# Side-chain substitutions in a minibinder against an HNH domain protein

The target is an HNH domain-containing protein from Magnetospirillum.

Target sequence: MSEQWRRARCQQLWEEQQGLCFYCGATMAAPISQRLRHRKRPDAATIDHVVPQSQGGAAEWPNEVAACRACNAAKADTAPTANDLERLQALKT

Starting binder sequence: QKVETAAEKRRVKRFLKLRYAELKREIKKAMRKFPGNKKLEKYLRQADQILYMIEAEKYASSYLFSMLDKLSDKFDDLVDELEAAA

Modelled complex:
Amino acid sequence: MSEQWRRARCQQLWEEQQGLCFYCGATMAAPISQRLRHRKRPDAATIDHVVPQSQGGAAEWPNEVAACRACNAAKADTAPTANDLERLQALKT
Amino acid sequence: QKVETAAEKRRVKRFLKLRYAELKREIKKAMRKFPGNKKLEKYLRQADQILYMIEAEKYASSYLFSMLDKLSDKFDDLVDELEAAA
Repeated sequence: MSEQWRRARCQQLWEEQQGLCFYCGATMAAPISQRLRHRKRPDAATIDHVVPQSQGGAAEWPNEVAACRACNAAKADTAPTANDLERLQALKT
Repeated sequence: QKVETAAEKRRVKRFLKLRYAELKREIKKAMRKFPGNKKLEKYLRQADQILYMIEAEKYASSYLFSMLDKLSDKFDDLVDELEAAA
């Protein structure tokens, strides 16, 4: 249940961001095109919690962005920058 | 608290239909490149069957995702095989 939820949410975020990674701006493959065997690719779209859950970030749309797998992995649970938070607010308005 | 279950179901159904449409476009593209291939024709019919199942709303979404994922994998494997033989 939750996996289908997340895949559909990732597509929504991807569309809201014009297919571009929140952090690096690179084009990401659309989640509707994603194959199971390709979900580990660096350009795969993933859901990122801008304020990490380990730091109290909510697993809800206002704190969620689409990010390529490479950027999501590189960020890990690093706290967002002030610029990240400003961009997040602008994206969700 | 009231969960956004109805909105979630709509987003999941929309995703399933979009994924079907994308897969169908890819299969049709492959059929133009490899005309007359019987497996591609079969996969197209299977994709259309999945759409009917999505519209029927009688199947768990996890099952429908699994069907689309498996069909996509089989289709990709076939295209890889056909392109390697070309």

All structures and outcomes here come from computational prediction and scoring of the interface, and none has been confirmed by experiment.

## 1. F65→L

The substitution F65→L, in binder helix 3, scores above the starting design. Phenylalanine rests against target Q4 and R7. Leucine keeps both contacts and also reaches target E3, while binder S61 gains a hydrogen bond to target Q4. The smaller, branched side chain may let the two helices settle together more comfortably. This mutant becomes the baseline.

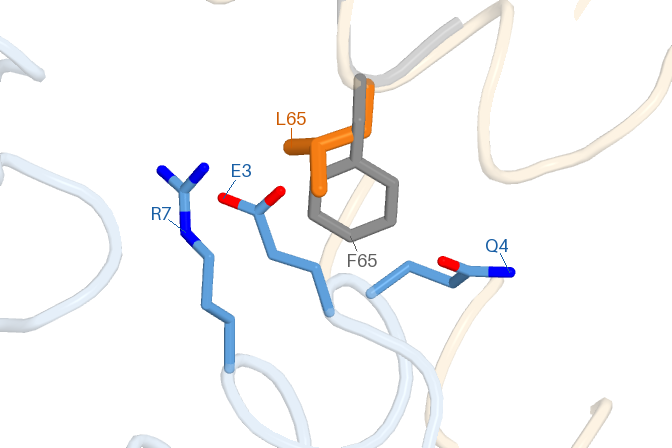
Binder F65→L beside target E3, Q4 and R7, with the old side chain gray, the new one orange and target residues blue. In every panel, a dashed line is a polar contact in that particular model; only those that persist from model to model count as bonds in the text.

## 2. R11→L

With R11→L in helix 1, the binder scores far above the baseline. Arginine lies against target A8, R9 and Q12 and hydrogen-bonds to Q12, but it brings its positive charge close to that of R9. Leucine gives up the hydrogen bond and fits against target W5, A8 and Q12. Relief of repulsion and a new hydrophobic contact with tryptophan probably both contribute. The substitution is kept.

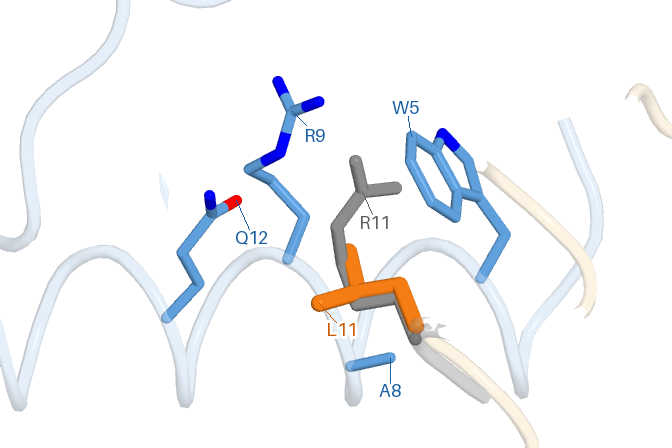
Binder R11→L with target W5, A8, R9 and Q12.

## 3. S61→Y

S61→Y, in helix 3, scores about level with the baseline. The serine's hydrogen bond to target Q4 gives way to a glancing contact from tyrosine, and binder L65 loses touch with target E3. The large ring evidently finds little surface to cover. Serine stays.

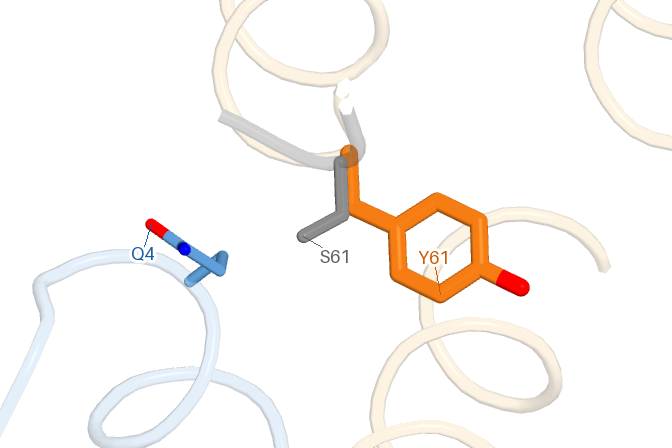
Binder S61→Y near target Q4.

## 4. E26→L

The helix 1 mutant E26→L scores much the same as the baseline. Glutamate forms a salt bridge with target R35, whereas leucine makes no lasting contact with the target. Binder S72 also parts from that arginine. The ion pair seems to add little, as is common where water competes for charged groups. The baseline is unchanged.

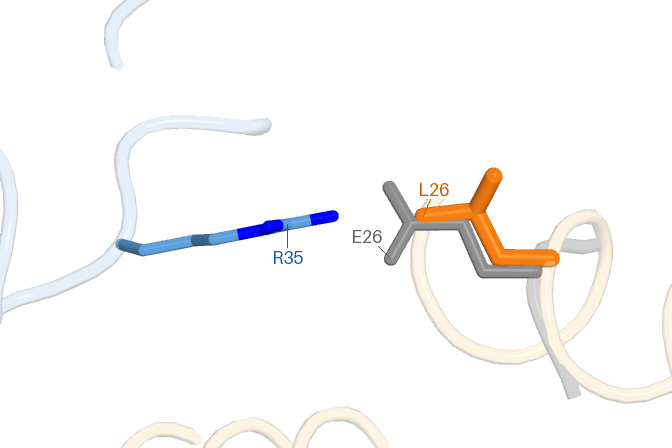
Binder E26→L near target R35.

## 5. L11→F + V12→F

Together, L11→F + V12→F in helix 1 score far below the baseline. Binder F11 retains the leucine's partners, target W5, A8 and Q12, and adds R9. Binder F12 meets target Q4 and W5, as valine does.

The losses lie elsewhere: binder F15 leaves target P31, binder L65 leaves target E3, and binder S61 loses its hydrogen bond to target Q4. Two adjacent rings may be too bulky for the rest of the interface to seat properly, though their separate effects are unknown. Neither is kept.

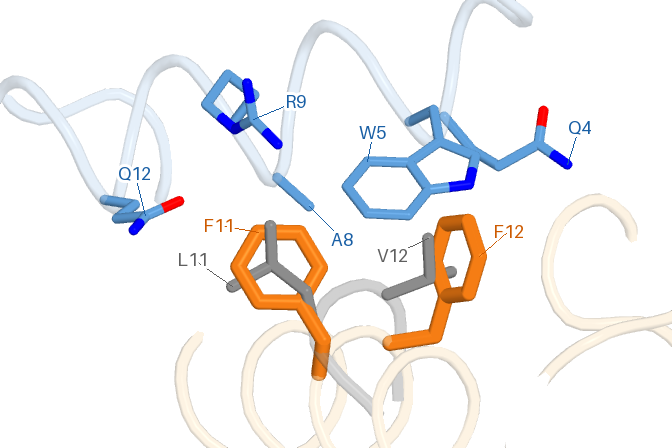
Binder L11→F + V12→F with target Q4, W5, A8, R9 and Q12.

## 6. F15→M + D76→E

Combining F15→M + D76→E, in helices 1 and 3 respectively, gives a mutant that scores far below the baseline. Phenylalanine spans target R7, A8, Q11, P31 and I32. Methionine gains Q4 but releases Q11 and P31. Glutamate at binder position 76 preserves the salt bridge to target R35, yet binder E26 and S72 lose their contacts with that arginine, and binder R19 no longer lies near it.

The cost could arise from the missing ring, the rearrangement around target R35, or both. The pair is discarded.

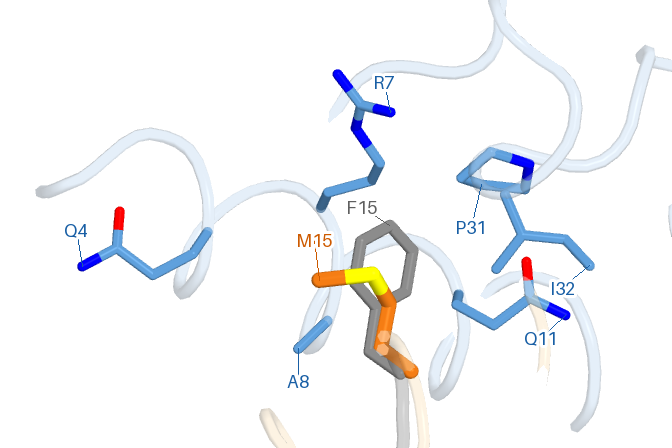
Binder F15→M with target Q4, R7, A8, Q11, P31 and I32.

## 7. E22→A

E22→A, in helix 1, leaves the score essentially unchanged. Glutamate leans on target I32 and S33 and hydrogen-bonds to S33, while alanine only grazes them. These contacts appear dispensable, but removing them brings no gain, and glutamate remains.

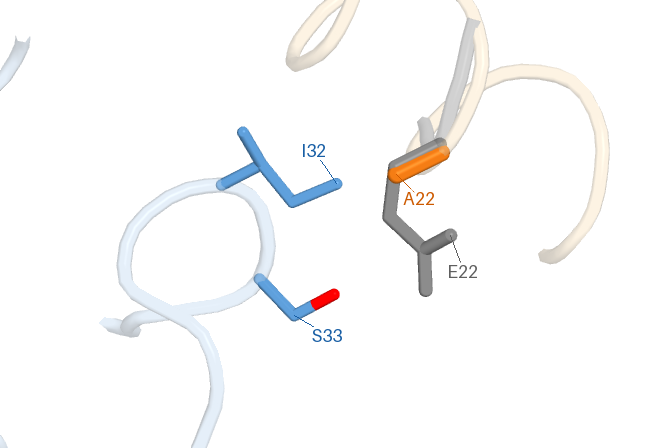
Binder E22→A beside target I32 and S33.

## 8. R14→Y

The mutant R14→Y, in helix 1, scores far below the baseline. Arginine forms a salt bridge with target E15, which the neutral tyrosine scarcely reaches. Unlike the ion pair made by binder E26, this one appears important, plausibly because a long, flexible cation suits both the position and the charge of the carboxylate. Arginine is retained.

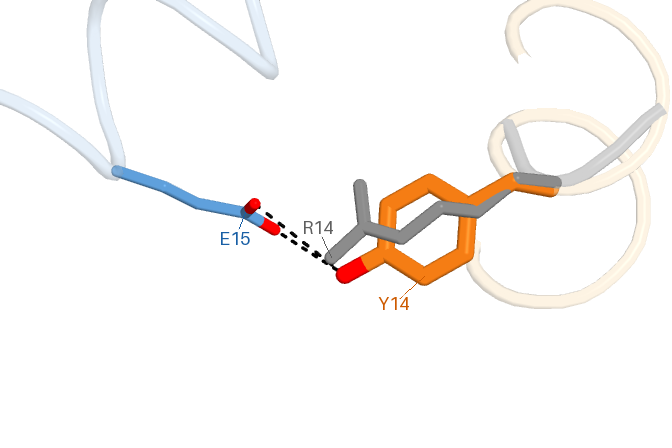
Binder R14→Y near target E15.

## 9. D76→A

In helix 3, D76→A scores on a par with the baseline. Alanine still touches target R35 but cannot replace the aspartate's salt bridge. Binder E26 also loses its bridge to that arginine, and binder E22 loses its hydrogen bond to target S33. Meanwhile, the like charges of binder R19 and target R35 separate. Either the lost bonds are worth little or reduced repulsion offsets them. The substitution is not adopted.

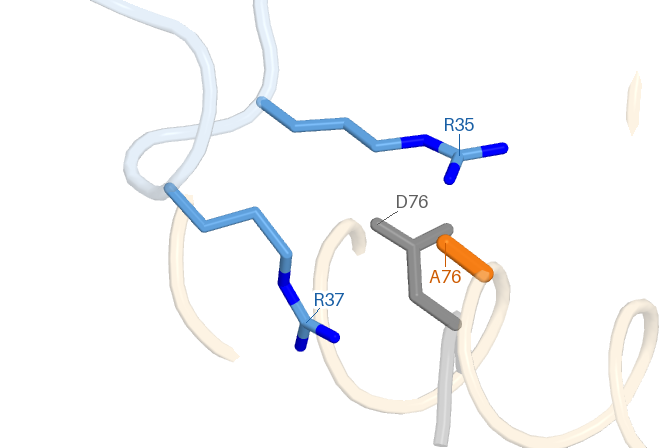
Binder D76→A with target R35 and R37.

## 10. R14→M + F15→Y

The helix 1 pair R14→M + F15→Y scores below the baseline. Methionine forfeits the salt bridge to target E15 and finds no stable partner. Tyrosine keeps the ring's contacts with target R7, A8, Q11 and I32 but misses P31. Binder R19 is also no longer close to target R35.

The broken salt bridge is a likely cause, given the result of R14→Y, although this mutant cannot separate the two substitutions. The baseline stands.

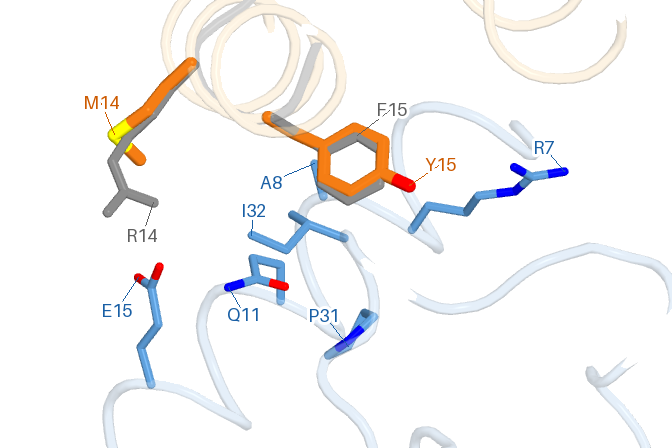
Binder R14→M + F15→Y with target R7, A8, Q11, E15, P31 and I32.

## 11. F15→Y + R19→Q

With F15→Y + R19→Q, both in helix 1, the binder scores above the baseline. Tyrosine covers the same target residues as phenylalanine (R7, A8, Q11, P31 and I32) and adds a hydrogen bond to the P31 backbone. Binder R19 hydrogen-bonds to the backbone of target I32, but sits near the positive charges of target R7 and R35. Neutral glutamine instead hydrogen-bonds to R7. Binder E22 loses its hydrogen bond to target S33.

Turning a repulsion into a polar contact may help, as may the tyrosine hydroxyl, but neither can be credited alone. Both substitutions enter the baseline.

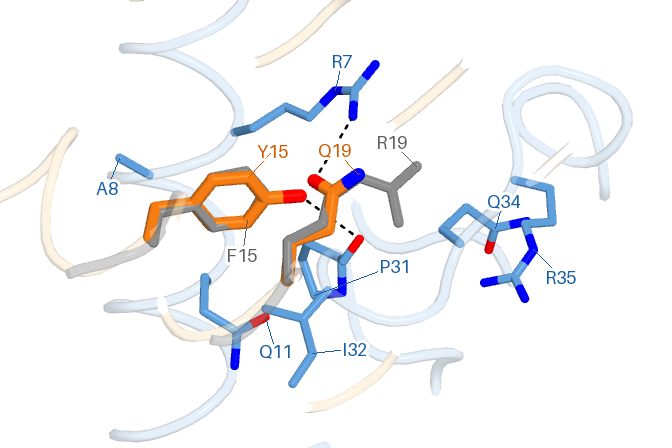
Binder F15→Y + R19→Q with target R7, A8, Q11, P31, I32, Q34 and R35.

## 12. R14→Y

Made in the binder that now carries Y15 and Q19, R14→Y scores below the baseline. Once more the salt bridge to target E15 is exchanged for a marginal contact. The penalty is smaller than before, but its recurrence supports a preference for positive charge here. Arginine stays.

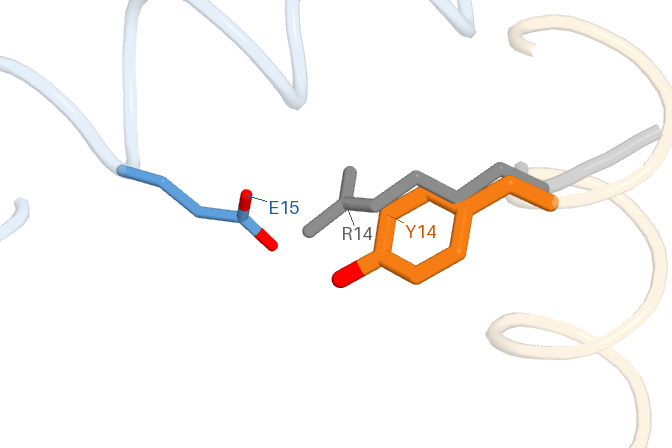
Binder R14→Y beside target E15.

## 13. D69→F

D69→F, in helix 3, drops the score far below the baseline. Aspartate forms a salt bridge with target R7 and touches target L36. Phenylalanine contacts both but offers no countercharge. Binder Y15 loses its packing and hydrogen bond with target P31, and binder L65 leaves target R7, although binder Q19 gains contact with target I32.

The aspartate probably holds the arginine in a position that suits several neighbors, an arrangement that a bulky neutral ring would disturb. The substitution is rejected.

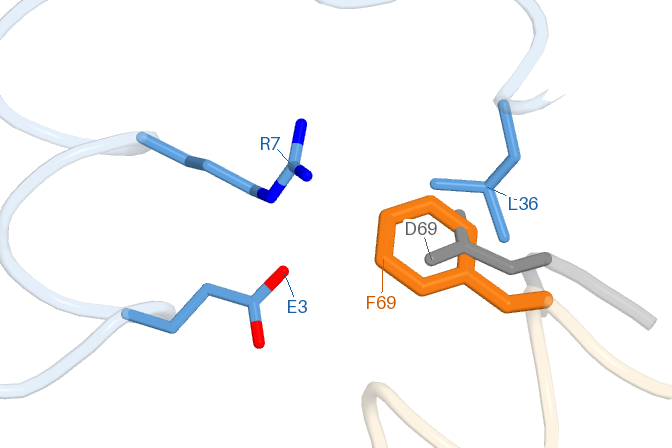
Binder D69→F with target E3, R7 and L36.

## 14. Y15→I + L65→F

The mutant Y15→I + L65→F, altered in helices 1 and 3, scores far below the baseline. Isoleucine reaches only target A8 and Q11, giving up R7, I32 and P31 along with the backbone hydrogen bond. Phenylalanine at binder position 65 loses target E3. Binder V12 separates from target Q4 and binder E22 from target I32 and S33, while binder Q19 picks up I32.

A short, β-branched residue at position 15 seems unable to span the two target helices. However, L65→F also undoes an earlier gain, so the blame may be shared. Neither is carried forward.

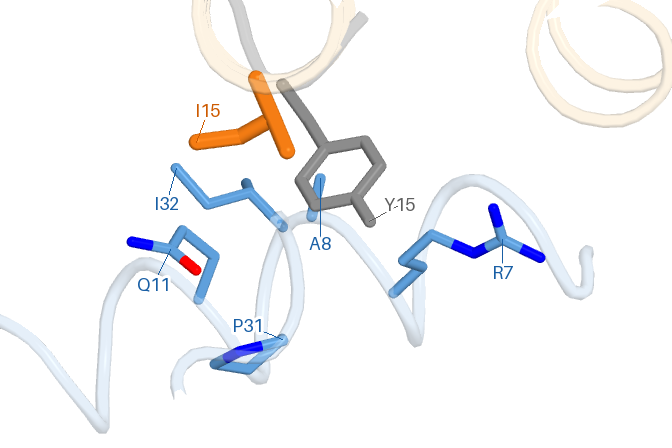
Binder Y15→I with target R7, A8, Q11, P31 and I32.

## 15. Y15→M

On its own, Y15→M in helix 1 scores about even with the baseline. Methionine loses target Q11, P31 and the backbone hydrogen bond, but keeps R7, A8 and I32 and adds Q4. Binder Q19 gains contact with target I32, and binder E22 leaves target S33.

A flexible hydrophobic chain that reaches both target helices apparently suffices here. The drop with F15→M + D76→E may therefore reflect the glutamate or the different setting, which includes binder R19. Tyrosine remains in the baseline.

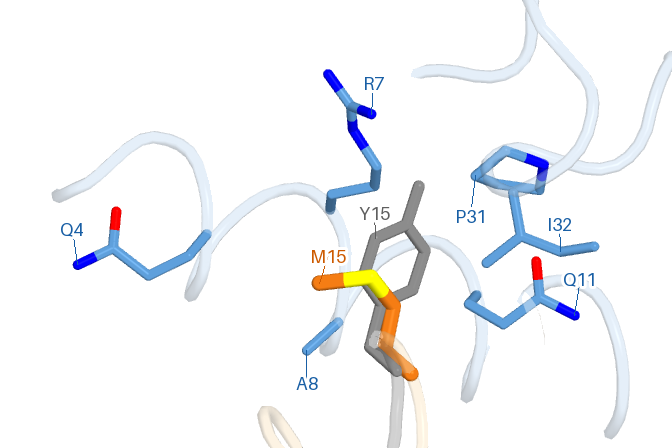
Binder Y15→M with target Q4, R7, A8, Q11, P31 and I32.

## 16. E8→T

E8→T, in helix 1, makes no appreciable difference to the score. Glutamate and threonine both rest against target W5, which suggests that this contact needs neither a negative charge nor a long side chain. Glutamate is left in place.

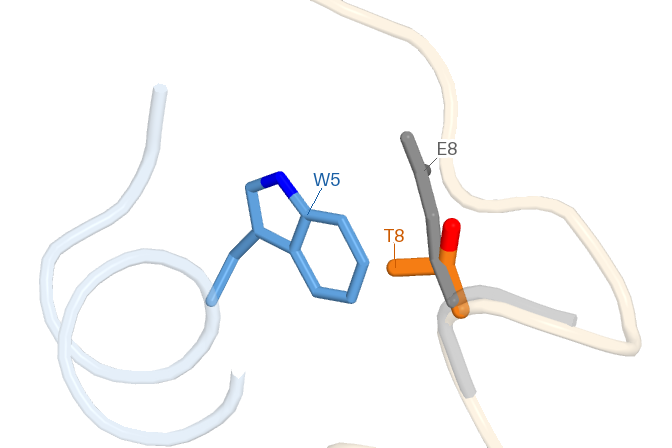
Binder E8→T beside target W5.

## The final design and what the target favors

The best design carries R11→L + F15→Y + R19→Q + F65→L. It scores far above the starting binder, and its interface is predicted with confidence.

Final binder sequence: QKVETAAEKRLVKRYLKLQYAELKREIKKAMRKFPGNKKLEKYLRQADQILYMIEAEKYASSYLLSMLDKLSDKFDDLVDELEAAA

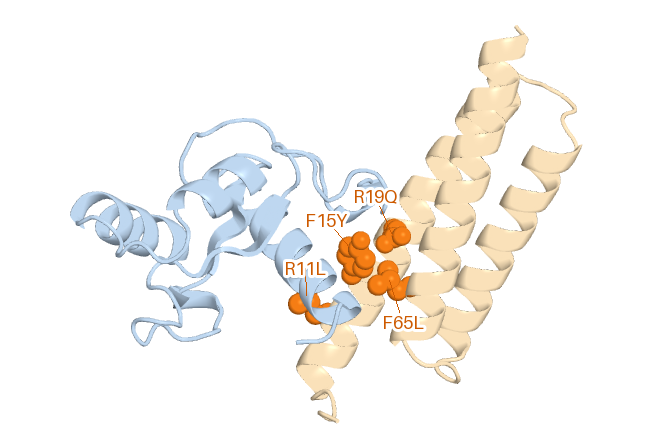
The whole final complex, with the target pale blue, the binder pale orange and the side chains that differ from the start shown as orange spheres.

The predictions favor moderately sized hydrophobic side chains along the target's first helix: leucine at binder position 11 against target W5, A8 and Q12, and leucine at position 65 against target E3, Q4 and R7. Binder position 15 is best served by a side chain long enough to link target R7 and A8 with I32. Tyrosine and methionine do this about equally well when position 19 is a neutral, polar glutamine.

Two salt bridges appear central to predicted binding: binder R14 with target E15, and binder D69 with target R7. By contrast, binder positions 8, 22, 26, 61 and 76 each tolerate the single substitution tested, even where a salt bridge or hydrogen bond disappears.

The predictions disfavor replacing the charges at binder positions 14 and 69 with neutral bulk, crowding rings into positions 11 and 12 together, and pairing isoleucine at 15 with phenylalanine at 65. They also favor keeping positive binder side chains away from target R9, and probably from R7.